Engineer: The target is sorbitol dehydrogenase from Agrobacterium larrymoorei, and the binder is a small helical protein. What chemical problem does this site pose?

Analyst: It is a mostly greasy patch, built from leucine, isoleucine, proline and alanine side chains on helices, with serine, lysine and acidic residues around it. A binder has to cover the oily part and still satisfy the polar and charged groups. Every structure and every binding effect discussed here is a computational prediction, not a measurement.

Engineer: Here are the sequences to work from.
Target: MTAELSAFIRLSSILTGYSPLKLGAAAVAPTYYRLLEKVLQPAIFEALKKSASAFSAENDAQAEADVAILLKDRMLGPVLQNLITVWYTGTWSALPAEWKQQFGDSTYDITHVVSSEAYKGGLQWLAAGGHASGANHQGFAAWSLPPQGIPA
Starting binder, our first baseline: SFKDLSKEEKKEKMEKILEEFKEFLEIAEKDEETLEVLYDIFKQSMLKVAKEIDEDLKEEVKEIFDEAGDDYESRLKAAKRAYELLKEEVEKN

A model of the two together, with the target as the first chain:
Amino acid sequence: MTAELSAFIRLSSILTGYSPLKLGAAAVAPTYYRLLEKVLQPAIFEALKKSASAFSAENDAQAEADVAILLKDRMLGPVLQNLITVWYTGTWSALPAEWKQQFGDSTYDITHVVSSEAYKGGLQWLAAGGHASGANHQGFAAWSLPPQGIPA
Amino acid sequence: SFKDLSKEEKKEKMEKILEEFKEFLEIAEKDEETLEVLYDIFKQSMLKVAKEIDEDLKEEVKEIFDEAGDDYESRLKAAKRAYELLKEEVEKN
Repeated sequence: MTAELSAFIRLSSILTGYSPLKLGAAAVAPTYYRLLEKVLQPAIFEALKKSASAFSAENDAQAEADVAILLKDRMLGPVLQNLITVWYTGTWSALPAEWKQQFGDSTYDITHVVSSEAYKGGLQWLAAGGHASGANHQGFAAWSLPPQGIPA
Repeated sequence: SFKDLSKEEKKEKMEKILEEFKEFLEIAEKDEETLEVLYDIFKQSMLKVAKEIDEDLKEEVKEIFDEAGDDYESRLKAAKRAYELLKEEVEKN
């Protein structure tokens, strides 16, 4: 659980451009982890966890490249896009009908606000934070990818 | 990239990262689960910052964490000590 949640937070950091410490400090990371477990079929959730656990802990540029490949995956890519939306808005978006046709439906994969805390604390409200985006693919500045979201 | 930054730009970015470390530690003092989940990530972040300053500093930070036990109090103490060491080195330069 701890290692899987830690890998999830690191994946989320790469996706959103916020440092894993900022995401972990928001206290919603366990909520979003359990959300994915609930809204995804078990095999798909296991595939996501396996992919996230495989990213290099030491090579940030390689981890970022691996996430970029995963974003293009027909199964996991749309899941990751909706995870980005969850982080920015506190809202899970149902996966597209064409995706469900190919990979299967799930009872809880319904568009909804995850919680009032998640909605109020979403990254869209933090978009004014300054950090070095994408220009630093190695070292500590790789934690500072540009935010993407609706301005507050 | 970090390597292309001037000395002043490097210091400014390190100071902002230290602010993130400080904010994290304030939360970790109040929430044991937060430290449990993020401890390894925090340690790796500190080692990366230390290495950008000086390889000897990285080894000092590593020793602080290696000496820590696995309990919350020991990990929090190590994290705070490592933070103060990094802060001193950034302010010195």
For my report I need a short answer: what is the expected effect of Glu20→Arg, on the binder's first helix?

Analyst: Expected to diminish binding, by a wide margin. In the baseline, Glu20 hydrogen-bonds to the target's Ser19 and lies against its Lys22. With Arg20, the model no longer settles on a trustworthy placement, so there are no new contacts to read. A likely reason is charge: an acid suits a neighboring lysine, while arginine repels it. The baseline stays as it was.

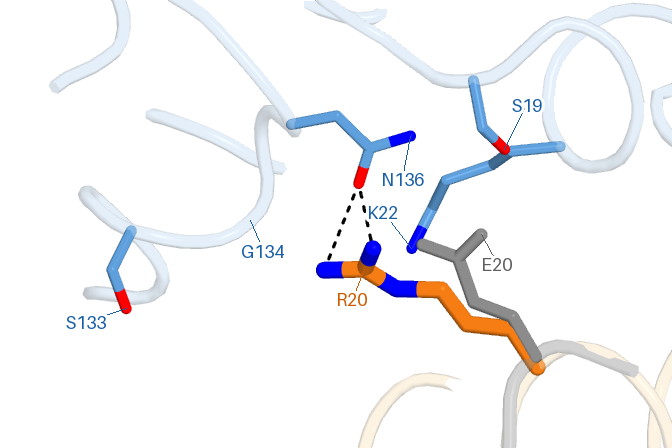
Close-up of Glu20→Arg, with the old side chain in gray, the new one in orange and the target's Ser19, Lys22, Ser133, Gly134 and Asn136 in blue. Throughout, dashed lines are the polar contacts of just the one model drawn; the discussion ignores those that don't recur across predictions.

Engineer: True or false: Ser45→Val, on the second helix, strengthens binding to the target.

Analyst: False; predicted binding gets much weaker. Ser45 has no lasting contact with the target in the baseline, and the valine version gives no reliable docked arrangement. The contacts don't explain why so small an edit costs so much. The baseline is unchanged.

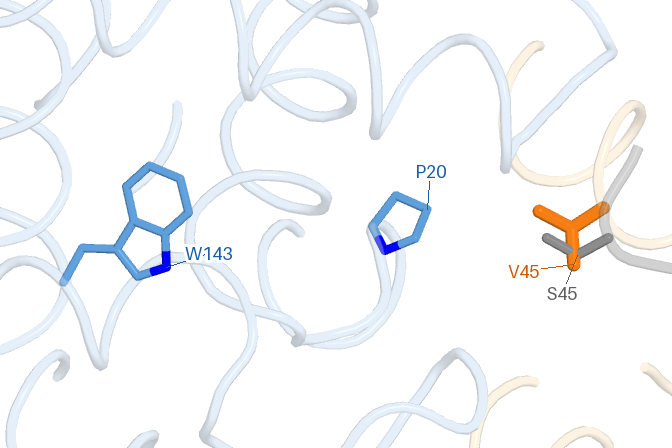
Close-up of Ser45→Val with the target's Pro20 and Trp143.

Engineer: Would ordering Leu38→Ile together with Phe42→Tyr, both on the second helix, give me a better binder than I have now?

Analyst: No, an equivalent binder, as far as the predictions can tell. Residue 38 still touches the target's Ile9 and Gly24, and residue 42 still covers its Leu21. Elsewhere, the binder's Glu23 gains a salt bridge with the target's Lys22, while Ile27 loses its contact with Ala25. Both edits keep side chains of similar size, which probably helps preserve the packing. The pair is not carried forward.

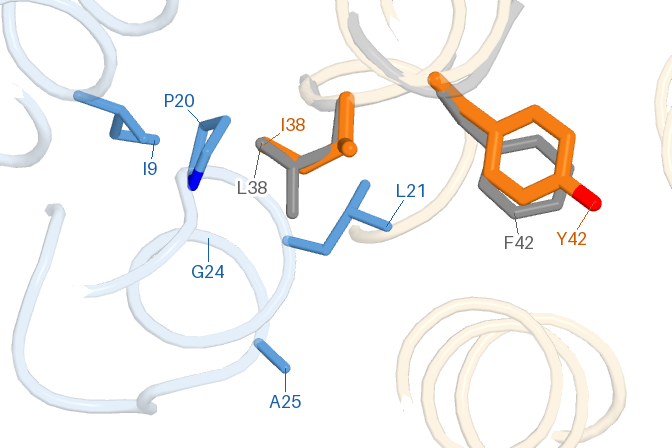
Close-up of Leu38→Ile and Phe42→Tyr with the target's Ile9, Pro20, Leu21, Gly24 and Ala25.

Engineer: And Thr34→Phe, near the start of the second helix: what is its expected effect on binding?

Analyst: Expected to enhance binding, plainly though not hugely. Thr34 makes no steady contact with the target; Phe34 rests against its Ala25, and the whole binder shifts somewhat. The gain probably comes from a large nonpolar side chain covering a small nonpolar one. This candidate becomes the baseline, so Phe34 is carried forward.

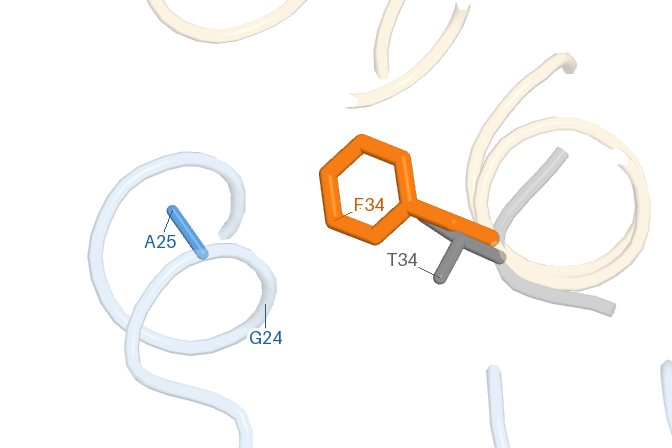
Close-up of Thr34→Phe with the target's Gly24 and Ala25.

Engineer: On that new baseline, true or false: Ile41→Val strengthens binding.

Analyst: False; predicted binding gets much weaker. Ile41, on the second helix, now nestles against the target's Ser6, Ile9 and Pro20. With Val41 the model loses confidence in how the two proteins meet. Valine is slightly smaller and just as nonpolar, so the contacts alone don't account for so large a drop. The baseline keeps Ile41.

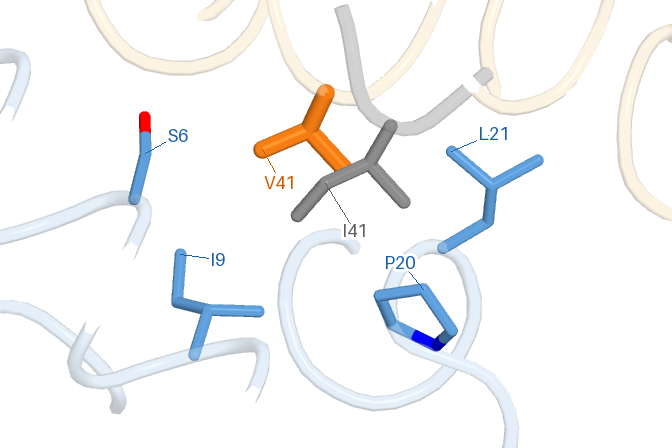
Close-up of Ile41→Val with the target's Ser6, Ile9, Pro20 and Leu21.

Engineer: Would Glu20→Phe give me a better binder than I have now?

Analyst: No, a much worse binder by prediction. Glu20 still hydrogen-bonds to the target's Ser19, and it now touches Leu21 as well as Lys22. Phe20 leaves the model without a dependable pose. Phenylalanine could suit the leucine, but it has no negative charge to offer the lysine, which may be what matters. Glu20 stays in the baseline.

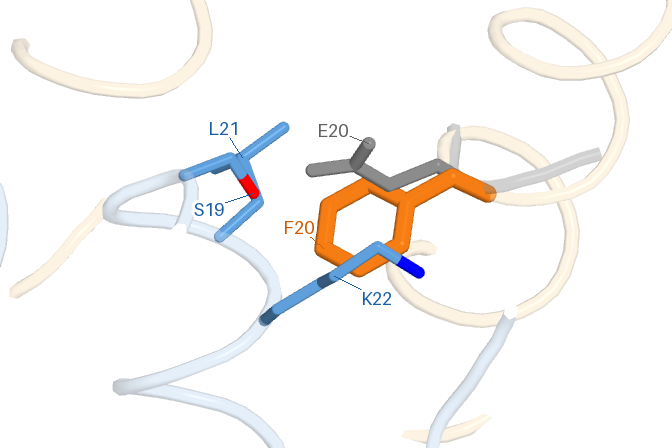
Close-up of Glu20→Phe, laid onto the earlier design's pose, with the target's Ser19, Leu21 and Lys22.

Engineer: Back to position 41. What is the expected effect of Ile41→Ala?

Analyst: Expected to diminish binding, plainly but less severely than valine did. The pose shifts, and Ala41 keeps only the target's Pro20, giving up Ser6 and Ile9. The binder's Leu38 picks up a contact with Pro20, which doesn't make up the difference. Lost nonpolar packing fits this result, but size can't be the whole story, since valine is closer to isoleucine and fares worse. The baseline still holds Ile41.

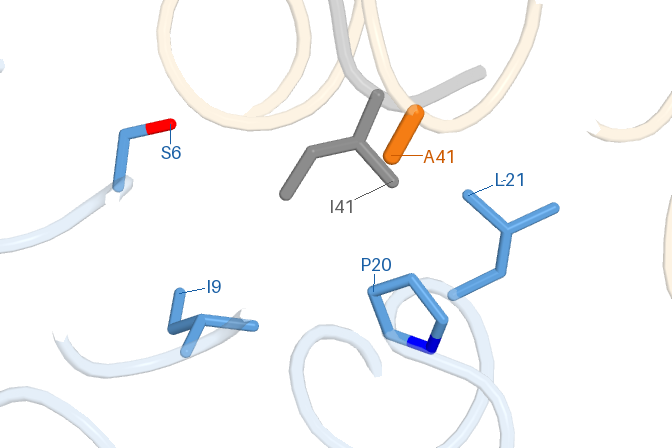
Close-up of Ile41→Ala with the target's Ser6, Ile9, Pro20 and Leu21.

Engineer: True or false: Glu20→Ala combined with Glu23→Asp, both on the first helix, strengthens binding.

Analyst: False; predicted binding gets much weaker. Before the edits, Glu20 holds Ser19, Leu21 and Lys22 of the target, while Glu23 has no steady partner there. Afterwards, no convincing pose emerges. Alanine removes the acid beside Lys22, in line with the other losses at position 20, but this pair can't separate the two edits. Neither is kept.

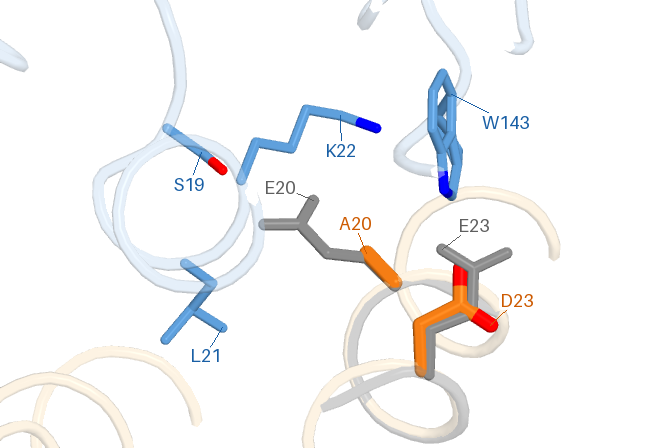
Close-up of Glu20→Ala and Glu23→Asp, laid onto the earlier design's pose, with the target's Ser19, Leu21, Lys22 and Trp143.

Engineer: Would Ile41→Arg with Phe42→Val give me a better binder than the baseline?

Analyst: No, a much worse one is predicted. Ile41 covers the target's Ser6, Ile9 and Pro20, and Phe42 covers its Leu21; with both replaced, the predicted docking falls apart. A charge in a greasy contact and a smaller side chain beside it are both plausible causes, and nothing here divides the blame. The baseline stands.

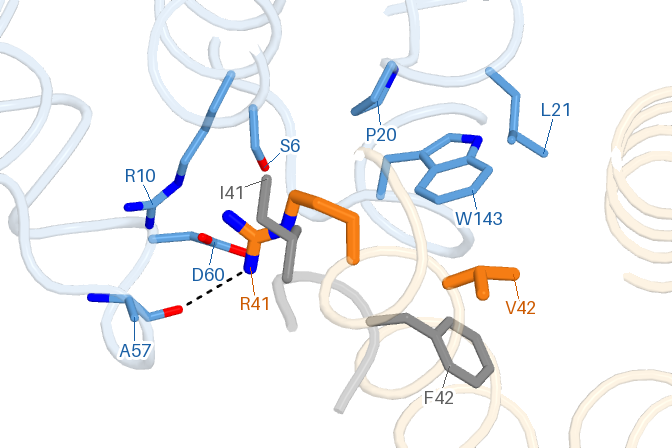
Close-up of Ile41→Arg and Phe42→Val with the target's Ser6, Arg10, Pro20, Leu21, Ala57, Asp60 and Trp143.

Engineer: What is the expected effect of Phe24→Glu, on the first helix?

Analyst: Expected to diminish binding, and strongly. Phe24 lies on the target's Leu21, and Glu24 yields no pose worth trusting. The likely reason is polarity: a charged side chain is a poor partner for leucine. Phe24 remains in the baseline.

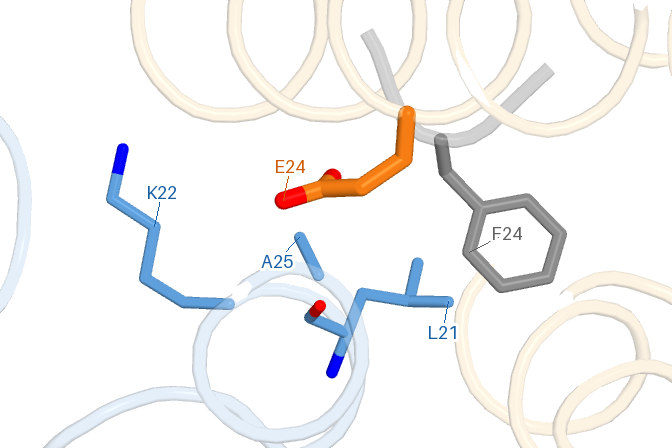
Close-up of Phe24→Glu with the target's Leu21, Lys22 and Ala25.

Engineer: True or false: Leu38→His plus Ile41→His strengthens binding.

Analyst: False; predicted binding gets much weaker. Leu38 contacts the target's Ile9 and Gly24, while Ile41 contacts Ser6, Ile9 and Pro20. The double histidine candidate has no well-defined placement. Two polar rings probably suit this oily surface badly, though the share of each is unknown. The baseline doesn't change.

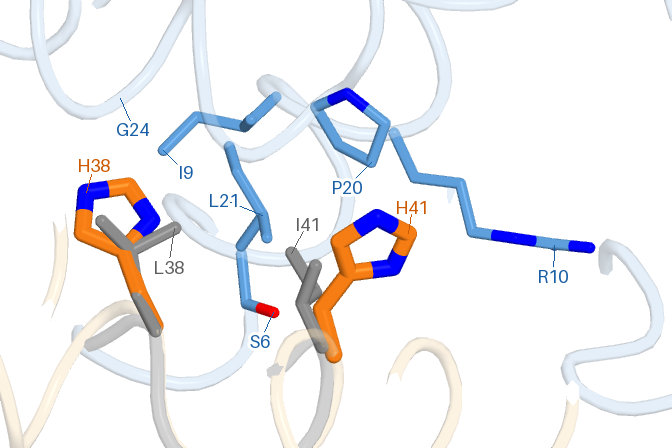
Close-up of Leu38→His and Ile41→His, laid onto the earlier design's pose, with the target's Ser6, Ile9, Arg10, Pro20, Leu21 and Gly24.

Engineer: Position 45 again, now with Phe34 in place. Would Ser45→Met give me a better binder than I have now?

Analyst: Yes, a much better binder by prediction. Ser45 only grazes the target's Leu21, whereas Met45 reaches Pro20, Leu21 and Trp143, with a shift in the pose. A long, nonpolar side chain plausibly gives this spot the coverage serine lacks. Valine is nonpolar too but shorter, and it was tried before Phe34 came in, so the comparison is loose. Met45 joins Phe34 in the new baseline.

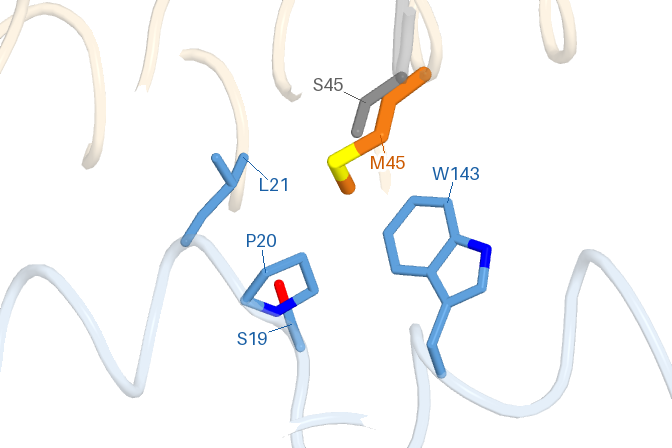
Close-up of Ser45→Met with the target's Ser19, Pro20, Leu21 and Trp143.

Engineer: What is the expected effect of Phe42→Trp?

Analyst: Expected to diminish binding, by a large margin. Trp42 still covers the target's Leu21, and the binder's Leu38 now touches it too. But Glu20 loses its packing on Lys22, and Ile27 its contact with Ala25. The bulkier ring may disturb the neighboring fit. Phe42 stays in the baseline.

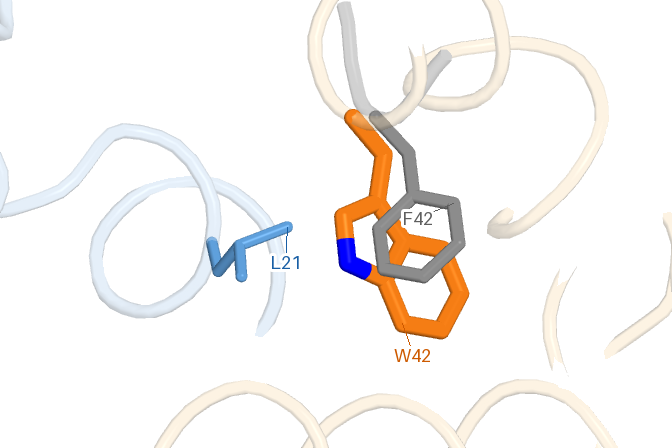
Close-up of Phe42→Trp with the target's Leu21.

Engineer: True or false: Ile27→Lys, on the first helix, strengthens binding.

Analyst: False; predicted binding is essentially unchanged. Lys27 still lies against the target's Ala25, as Ile27 does, and the binder's Val37 gains a contact with Thr2. Lysine's long carbon chain can plausibly stand in for isoleucine here. With no clear gain, the baseline keeps Ile27.

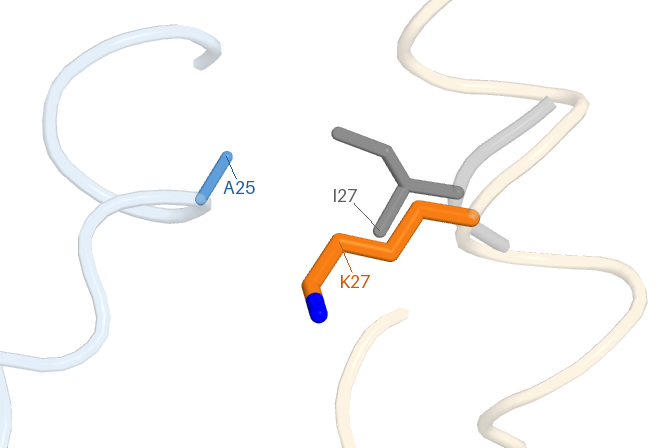
Close-up of Ile27→Lys with the target's Ala25.

Engineer: Would Lys16→Glu, on the first helix, together with Glu36→Ala, on the second, give me a better binder?

Analyst: Yes, a better binder is predicted, by a plain margin. Yet position 16 has no steady target contact before or after, Ala36 hardly meets the Thr2 that Glu36 packed against, and Met45 loses Trp143 as the pose shifts. The contacts don't explain the gain, and the two edits can't be told apart. Both are carried forward.

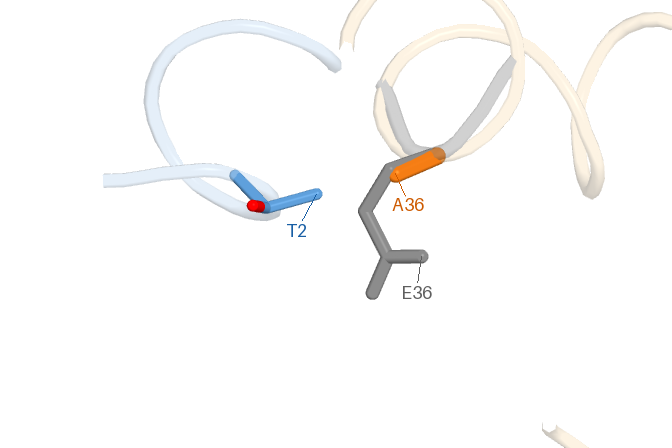
Close-up of Glu36→Ala, with the old binder laid onto the new pose, and the target's Thr2.

Engineer: So which design comes out on top?

Analyst: This last one, carrying Lys16→Glu, Thr34→Phe, Glu36→Ala and Ser45→Met. It is predicted to bind far better than the starting design, with a confident modelled interface.
Final binder: SFKDLSKEEKKEKMEEILEEFKEFLEIAEKDEEFLAVLYDIFKQMMLKVAKEIDEDLKEEVKEIFDEAGDDYESRLKAAKRAYELLKEEVEKN

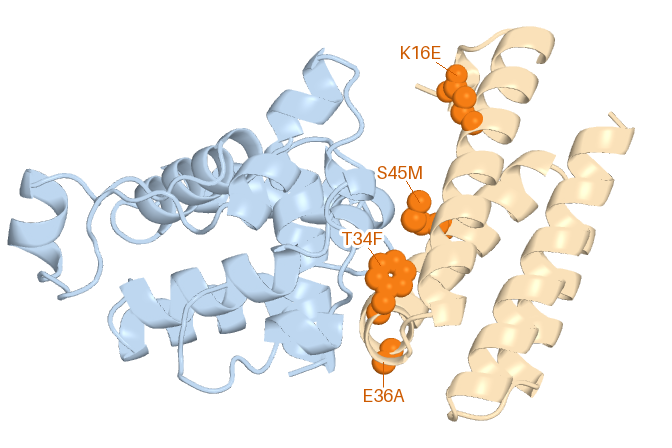
The whole final complex, with the target in pale blue, the binder in pale orange and the side chains that differ from the start as orange spheres.

Engineer: What does this target want from a binder?

Analyst: The predictions favor a nonpolar core with charges at its edges. On the first helix, they favor an acid at 20, beside the target's Ser19 and Lys22; arginine and phenylalanine each fail there, as does alanine alongside a second edit. Phe21 and Phe24 both cover Leu21, and a negative charge at 24 is to be avoided. Position 27 is forgiving, taking isoleucine or lysine against Ala25.

On the second helix, Phe34 covers Gly24 and Ala25, and Met45 covers Pro20 and Leu21. Isoleucine is the best choice tried at 41, where even valine and alanine lose ground. Position 42 favors phenylalanine; tyrosine seems tolerable, judging from a paired edit, but tryptophan doesn't. Leu38 sits on Ile9 and Gly24, and isoleucine looks acceptable there from that same pair. Val37 packs on Leu5 and Ser6, and its backbone hydrogen-bonds to Ser6. Lys48 forms a salt bridge with Asp60. Neither Val37 nor Lys48 was varied, so their importance is inferred from contacts alone.

Avoid putting polar or charged groups into the greasy center, and don't assume that a bigger ring helps. The benefit from positions 16 and 36 remains unexplained until each edit is tried alone.